# Mutating a nanobody against glutaredoxin

The target is glutaredoxin from Alteromonadales: MNKTPTQEDSLTLYHFVGCPFCTIAISPIKKLNLNVEMRDTMQNPQYRAELVKAMGRGTVPVLKIVAKDGTEKWLPESRDIAKYLEQKYG

The starting nanobody, numbered sequentially: QVQLAESGGGLVQPGGSLRLSCSASGGFDDVYINGWYRQAPGKQRELVASIFVFSSGGTNYADSVKGRFTISRDNVEKRVYLEMNNLKPEDTAVYYCNAEASSRSYWGQGTQVTVSS

Folding the sequences together gives this model.
């Protein structure tokens, strides 16, 4: 059942399967039923390259936030990602 | 409500530096991002730099200003800065301070930056 007609930002989480810090960011995504594209940086080297270009390093998790007007923001750190998602969508 | 005021704009020669400052009055309770945007005549407003108010202080920059501009935030004074170095004529624009909150966006009235050719 689709629940997020009010989610206007495009959200992408850079992560990899088995990353323990990534679970902290994923928890509110599931709880709030958000539409988030998952980009696994270990399975796809182009995703790691995108992350390094934006952030200067390949550390995950990172949330890419794209507004309706196309502006991009990149938020590192699992706990800050979780806090942002709870504050914005909670 | 939050009110934002920019300062530090002016006329500068190419290669010069300016420091923009943004002060805020009123409540800040749910702001999660501060930013600087700019608008040149005949162009759309574009993001220059942003900073998250969280412990990481995550920053984002437009490609055109990376390595030349630095955003920072004073959490005690609730003041946001944009250090602009190696300024170019294409940086000429009105610069706007921004605060994003869960309920709305807040904008300043803008400060003119002119880089003479």
């Amino acid at each position: 059942m689709n629940k997020t007609p009010t989610q206007e930002d495009s959200l992408t989480l850079y992560h990899f399967v088995g990353c323990p810090f990534c679970t902290i960011a994923i928890s509110p995504i599931k709880k709030l039923n958000l539409n988030v594209e998952m980009r696994d940086t270990m399975q796809n080297p182009q995703y790691r390259a995108e992350l390094v270009k934006a952030m200067g390093r390949g550390t995950v998790p990172v949330l890419k936030i794209v507004a309706k007007d196309g502006t991009e923001k990149w938020l590192p750190e699992s706990r800050d990602i979780a806090k942002y998602l709870e504050q914005k969508y909670g | 409500q939050v009110q934002l005021a920019e300062s530090g704009g002016g006329l500068v020669q190419p290669g010069g530096s300016l420091r923009l400052s943004c002060s805020a009055s009123g409540g800040f309770d749910d702001v999660y991002i501060n930013g600087w945007y700019r608008q040149a005549p005949g162009k759309q407003r574009e993001l220059v730099a942003s900073i998250f108010v969280f412990s990481s202080g995550g920053t984002n920059y437009a490609d055109s200003v990376k390595g030349r501009f630095t955003i920072s935030r004073d959490n005690v004074e609730k003041r946001v800065y944009l250090e602009m170095n190696n300024l170019k004529p294409e940086d000429t624009a009105v610069y706007y301070c921004n605060a994003e909150a869960s309920s709305r966006s807040y904008w300043g009235q803008g400060t003119q930056v002119t880089v003479s050719s």

Every structure and outcome here comes from computational prediction, and none has been measured.

## Round 1

Q: The binder gets leucine in place of Val31 and glutamine in place of Tyr32, both in CDR1. Val31 grazes target Gln87, while Tyr32 lies against target Tyr84, Gln87 and Lys88 and hydrogen-bonds to that lysine. Is this variant predicted to bind more strongly than the start?

A: No, far more weakly. No reliable pose emerges, though losing the aromatic ring is a plausible cause.

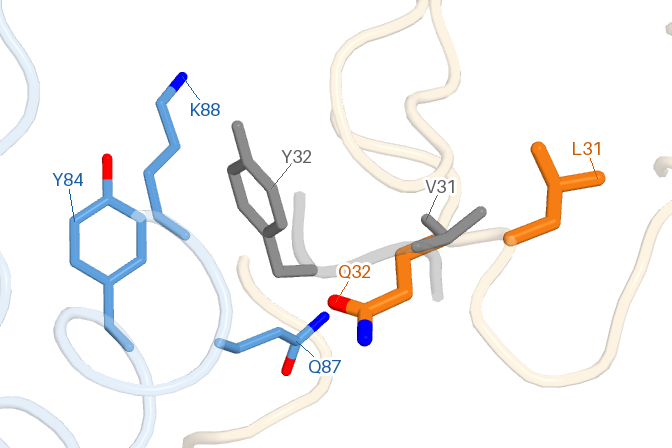
Leucine in place of Val31 and glutamine in place of Tyr32 are overlaid on the earlier pose, with old side chains gray, new ones orange, and target Tyr84, Gln87 and Lys88 blue. Dashes in these pictures mark polar contacts in a single prediction; only those that persist from model to model count as bonds in the text.

## Round 2

Q: Gly58 in CDR2 brushes target Pro76, and Ser103 in CDR3 has no lasting contact. What is your call on alanine in place of Gly58 and arginine in place of Ser103: keep, cut or indifferent?

A: Keep; predicted binding improves, and this becomes the running best. Ala58 rests against target Pro76, while Arg103 hydrogen-bonds to the backbone of target Lys88 and Tyr89. The added methyl, the longer reach or both may be responsible.

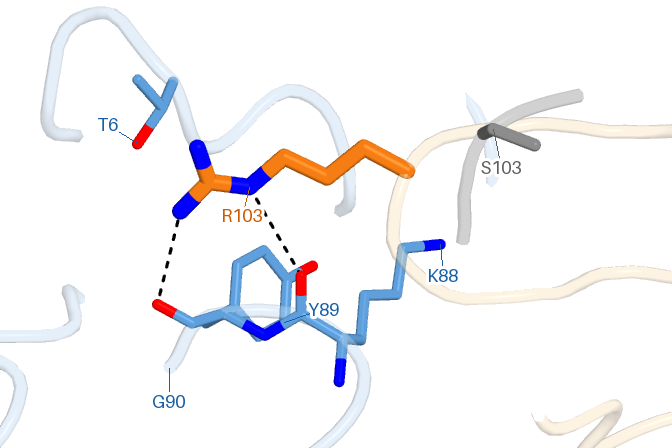
Arginine in place of Ser103 is shown with target Thr6, Lys88, Tyr89 and Gly90.

## Round 3

Q: In CDR2, Ser50 touches target Lys73 and Ser55 hydrogen-bonds to target Asp80. How do threonine in place of Ser50 and glycine in place of Ser55 affect predicted affinity?

A: It decreases sharply. Thr50 still touches the lysine, but Gly55 has no hydroxyl to offer the aspartate, and binder Tyr37 loses its hydrogen bond to target Lys73. Both missing bonds may contribute.

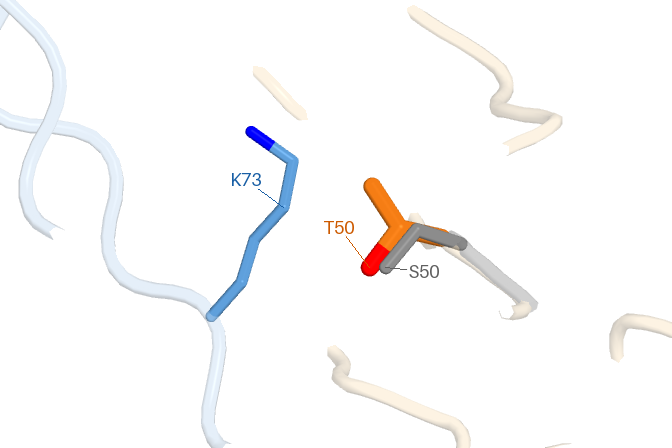
Threonine in place of Ser50 is shown with target Lys73.

## Round 4

Q: Phe52 in CDR2 nestles among target Ile65, Lys73, Leu75 and Tyr84, and Ser102 in CDR3 skims target Gln87 and Lys88. True or false: alanine in place of Phe52 and asparagine in place of Ser102 change predicted binding very little?

A: False; it deteriorates greatly, and the binder cannot be placed with confidence. A methyl probably cannot cover the hydrophobic patch that the ring occupies.

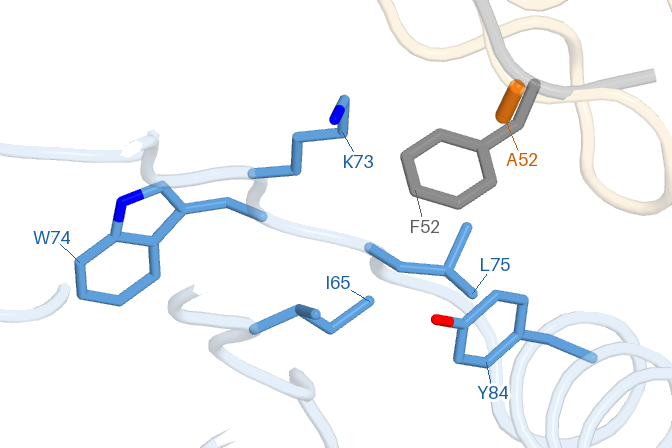
Alanine in place of Phe52 is overlaid on the earlier pose with target Ile65, Lys73, Trp74, Leu75 and Tyr84.

## Round 5

Q: Ser56 in CDR2 touches target Glu77 and bonds to target Asp80 through both backbone and side chain. Arg103 bonds to the target backbone. What would you anticipate from tyrosine in place of Ser56 and serine in place of Arg103?

A: A steep decline in predicted binding, with no dependable pose. Tyrosine may be too bulky beside the aspartate, and serine too short to reach the target backbone.

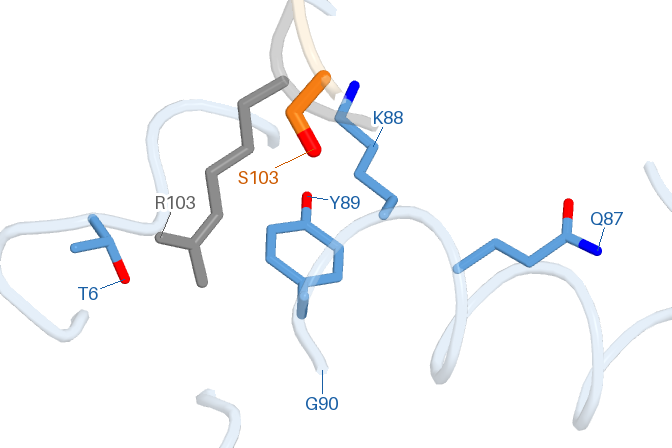
Serine in place of Arg103 is overlaid on the earlier pose with target Thr6, Gln87, Lys88, Tyr89 and Gly90.

## Round 6

Q: Phe52 covers the target's hydrophobic patch, and Ser55 bonds to target Asp80. With leucine in place of Phe52 and glycine in place of Ser55, is predicted binding stronger than for the running best?

A: No, much weaker, and the pose is uncertain. Leucine may be a poor substitute for a flat ring, but the missing hydroxyl could also explain the result.

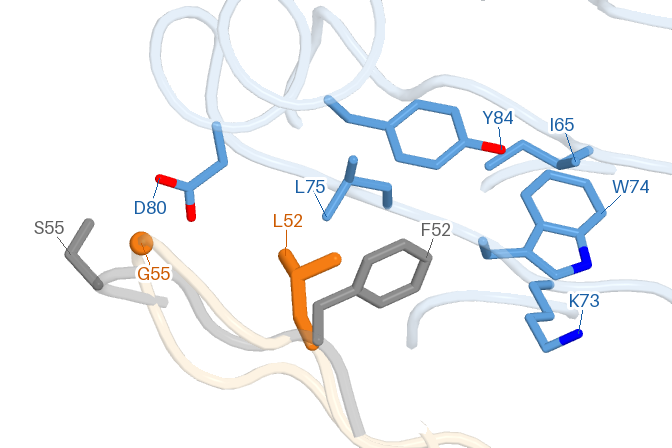
Leucine in place of Phe52 and glycine in place of Ser55 are overlaid on the earlier pose with target Ile65, Lys73, Trp74, Leu75, Asp80 and Tyr84.

## Round 7

Q: Ser56 holds target Asp80, and Arg103 holds the backbone of target Lys88 and Tyr89. Phenylalanine in place of Ser56 and glutamate in place of Arg103: keep, cut or indifferent?

A: Cut; computed binding worsens greatly, leaving no convincing pose. A likely reason is that neither new side chain can donate a hydrogen bond, and the ring may also crowd the aspartate.

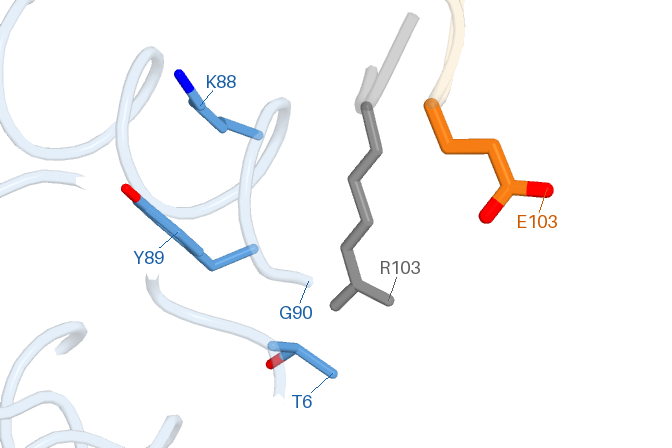
Glutamate in place of Arg103 is overlaid on the earlier pose with target Thr6, Lys88, Tyr89 and Gly90.

## Round 8

Q: Neither Val53 in CDR2 nor Ala101 in CDR3 consistently touches the target. What do isoleucine in place of Val53 and arginine in place of Ala101 do to modelled affinity?

A: It drops steeply. Neither newcomer engages the target, yet binder Tyr32 loses its packing with target Tyr84 and Lys88, and binder Ile33 with target Lys73. The added bulk may displace CDR1 indirectly.

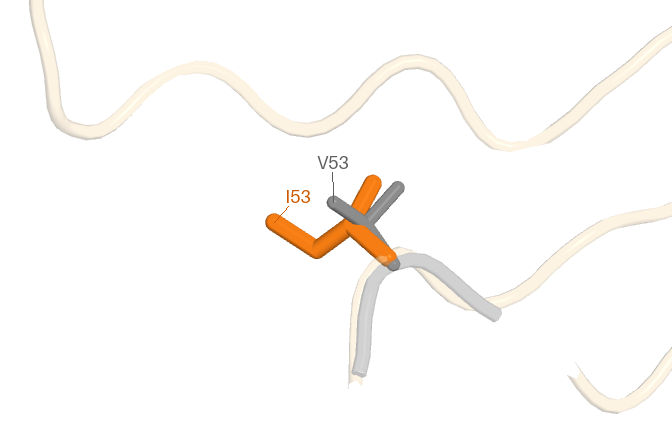
Isoleucine in place of Val53 is shown, with no target residue near enough to draw.

## Round 9

Q: Ala58 rests on target Pro76, and Ser102 skims target Gln87 and Lys88. True or false: aspartate in place of Ala58 and glycine in place of Ser102 leave predicted binding about the same?

A: False; it deteriorates severely, with no trustworthy pose. A charge may sit badly against the nonpolar proline, and glycine may loosen CDR3.

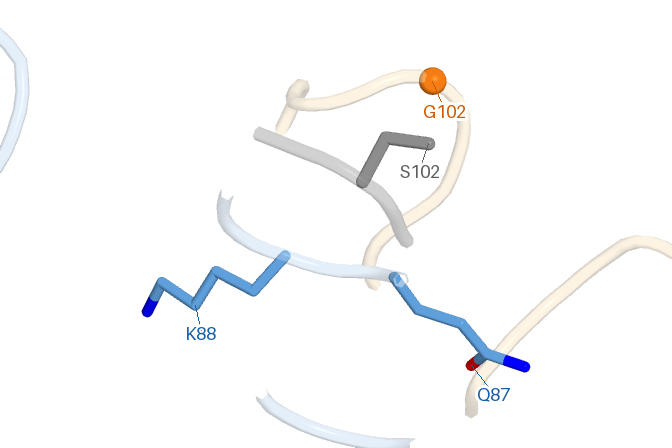
Glycine in place of Ser102 is overlaid on the earlier pose with target Gln87 and Lys88.

## Round 10

Q: Val53 has no stable target contact, while Ser55 bonds to target Asp80. What would you expect from threonine in place of Val53 and glutamate in place of Ser55?

A: A large decline in computed binding. Thr53 stays off the target, and Glu55 only grazes the aspartate, probably repelled by its like charge. Binder Phe54 gains contact with target Gln87, but binder Tyr32 and Ile33 lose the same packing as in round 8.

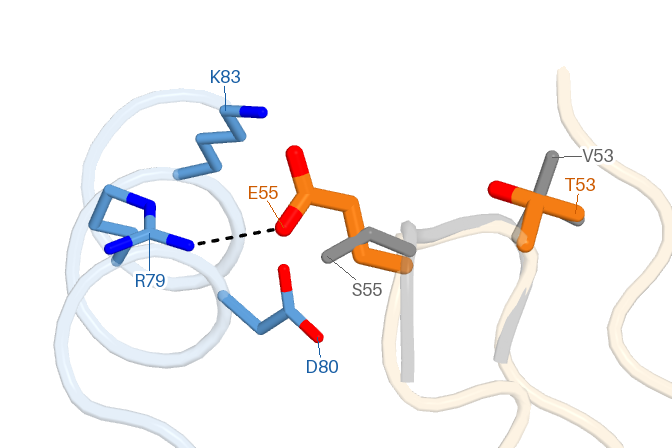
Threonine in place of Val53 and glutamate in place of Ser55 are shown with target Arg79, Asp80 and Lys83.

## Round 11

Q: Ile33 in CDR1 leans on target Lys73, which forms a salt bridge with Glu100 in CDR3. With glutamine in place of both Ile33 and Glu100, is the binder predicted to be stronger than the running best?

A: No, far weaker. Gln33 keeps the lysine contact and adds a hydrogen bond, and the backbone of binder Asp30 bonds to target Gln87. Gln100 disengages, however, suggesting that these neutral bonds do not make up for the charge pair.

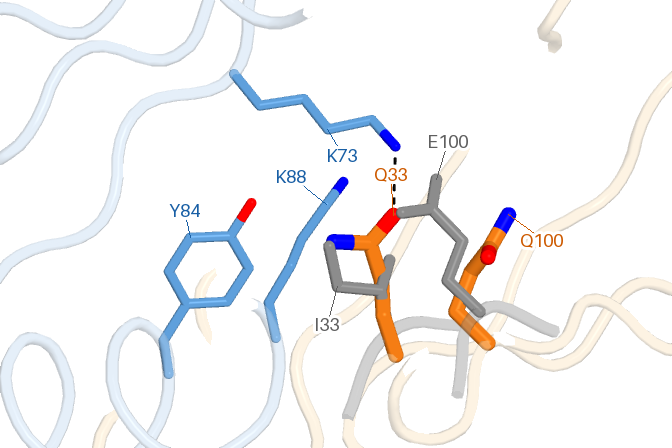
Glutamines in place of Ile33 and Glu100 are shown with target Lys73, Tyr84 and Lys88.

## Round 12

Q: Asp30 in CDR1 grazes target Gln87, and Phe54 in CDR2 lies across target Leu75, Asp80, Lys83 and Tyr84. Asparagine in place of Asp30 and tyrosine in place of Phe54: keep, cut or indifferent?

A: Keep; modelled binding improves, making this the running best. Asn30 still only grazes the glutamine. Tyr54 trades contact with target Leu75 for packing and a hydrogen bond with target Gln87, and binder Arg103 settles against target Lys88. The new hydroxyl plausibly helps, though the two mutations are not tested separately.

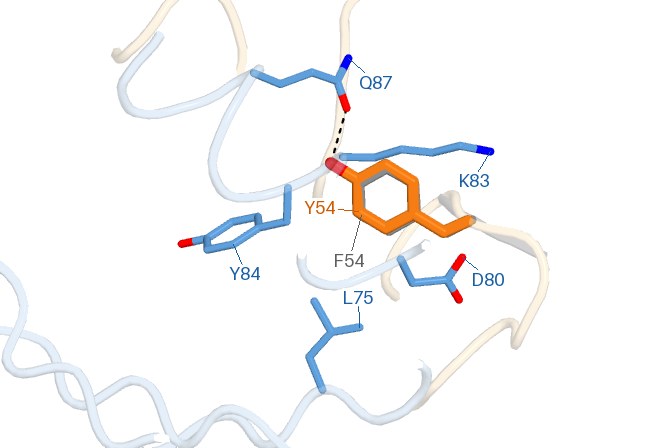
Tyrosine in place of Phe54 is shown with target Leu75, Asp80, Lys83, Tyr84 and Gln87.

## Round 13

Q: Val53 remains off the target, and Ser55 still bonds to target Asp80. How do methionine in place of Val53 and glutamate in place of Ser55 affect predicted affinity?

A: It decreases greatly. Met53 finds no lasting contact and Glu55 hardly meets the aspartate. Binder Tyr54 picks up target Leu75, while binder Ile33 loses target Tyr84. Replacing a hydrogen-bond donor with an acid again looks costly.

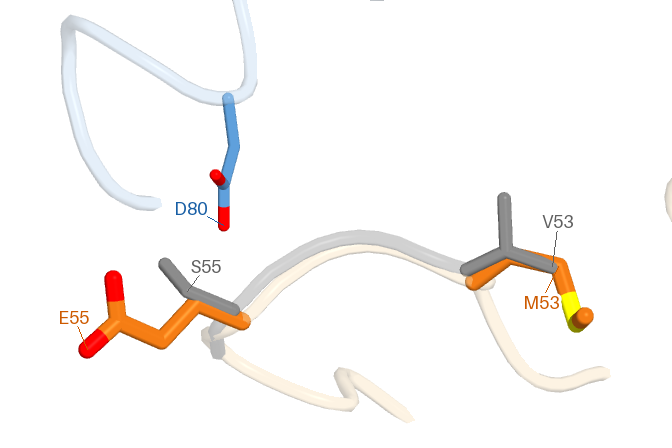
Methionine in place of Val53 and glutamate in place of Ser55 are shown with target Asp80.

## Round 14

Q: Asn30 brushes target Gln87, while Tyr54 bonds to it and lies along its helix. True or false: tyrosine in place of Asn30 and arginine in place of Tyr54 hardly alter predicted binding?

A: False; it falls sharply, and the pose is unresolved. Arginine gives up the ring and may be repelled by target Lys83, although the bulk of binder Tyr30 could matter too.

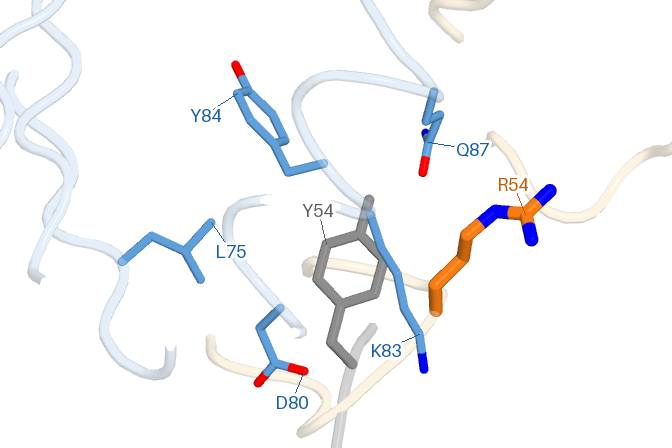
Arginine in place of Tyr54 is shown with target Leu75, Asp80, Lys83, Tyr84 and Gln87.

## Round 15

Q: Tyr32 covers target Tyr84, Gln87 and Lys88, and Tyr54 bonds to that glutamine. What would you anticipate from asparagine in place of Tyr32 and phenylalanine in place of Tyr54?

A: A large predicted decline. Asn32 retains only target Tyr84, and Phe54 exchanges target Gln87 for Leu75. Binder Leu47 and Arg103 lose packing with target Lys73 and Lys88, respectively. Since earlier running bests carry Phe54, suspicion falls mainly on the ring lost at 32.

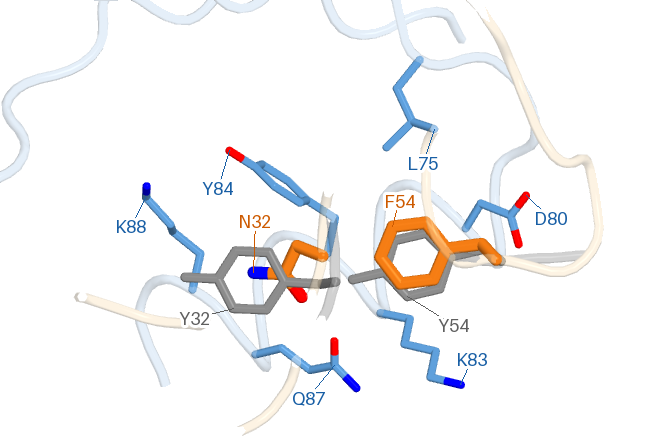
Asparagine in place of Tyr32 and phenylalanine in place of Tyr54 are shown with target Leu75, Asp80, Lys83, Tyr84, Gln87 and Lys88.

## Round 16

Q: Asn30 skims target Gln87. Arg103 now bonds to the backbone of target Lys88 and Gly90 and rests against Lys88 and Tyr89. With aspartate in place of Asn30 and serine in place of Arg103, is predicted binding stronger?

A: No, weaker. Asp30 keeps the glancing contact, but Ser103 lets go of the target, the likelier cause. The drop is milder than in round 5, suggesting that the mutation at 56 does harm of its own there.

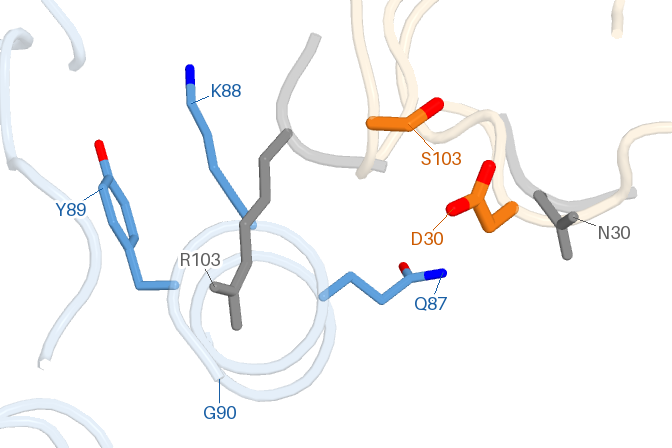
Aspartate in place of Asn30 and serine in place of Arg103 are shown with target Gln87, Lys88, Tyr89 and Gly90.

## Round 17

Q: Phe52 sits in the hydrophobic patch, and Arg103 holds the end of the target chain. Tyrosine in place of Phe52 and tryptophan in place of Arg103: keep, cut or indifferent?

A: Cut; predicted binding is far worse, with no reliable pose. The patch may not accommodate a hydroxyl, or tryptophan may fail to reproduce arginine's hydrogen bonds.

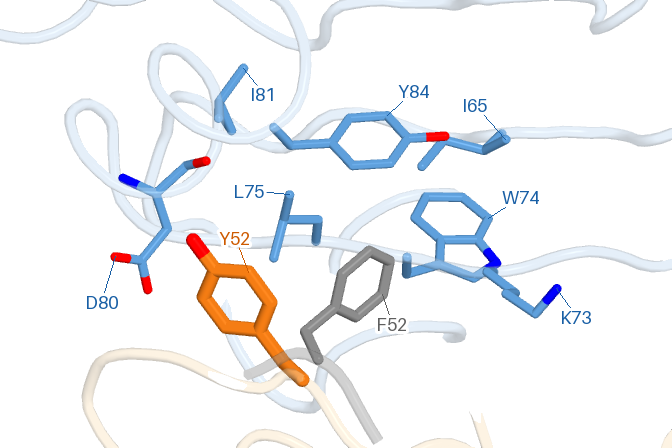
Tyrosine in place of Phe52 is overlaid on the earlier pose with target Ile65, Lys73, Trp74, Leu75, Asp80, Ile81 and Tyr84.

## What the predictions favor

The best design carries Ala58 and Arg103 from round 2 and Asn30 and Tyr54 from round 12, and is predicted to bind far better than the start: QVQLAESGGGLVQPGGSLRLSCSASGGFDNVYINGWYRQAPGKQRELVASIFVYSSGATNYADSVKGRFTISRDNVEKRVYLEMNNLKPEDTAVYYCNAEASRRSYWGQGTQVTVSS

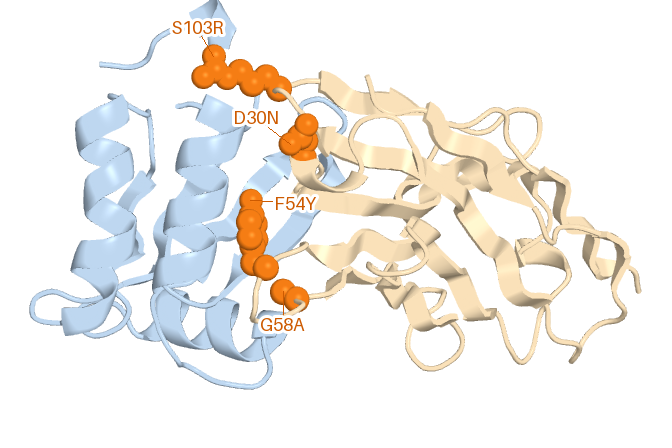
The final complex shows the target in pale blue and the binder in pale orange, with side chains that differ from the start as orange spheres.

The final interface is confidently modelled, but the mutations come in pairs, so preferences at single positions are inferences. The predictions favor aromatic rings at its center: binder Phe52 on the patch formed by target Ile65, Lys73, Leu75 and Tyr84, and binder Tyr32 and Tyr54 along the target helix from Asp80 to Lys88.

Around them, the favored binder has small hydrogen-bond donors, Ser55 and Ser56, facing target Asp80, and a small nonpolar Ala58 on target Pro76. Its acidic Glu100 pairs with target Lys73 and Lys88, and its long Arg103 reaches the backbone at the target's end. Binder Ile33, Tyr37, Leu47, Ser50 and Asn60 surround target Lys73.

The predictions disfavor removing those rings, putting glycine or an acid at binder position 55, adding bulk at 56 or an acid at 58, neutralizing Glu100, and replacing Arg103. Even binder positions 53 and 101, which make no steady contact, call for caution, because changes there may unsettle CDR1's packing.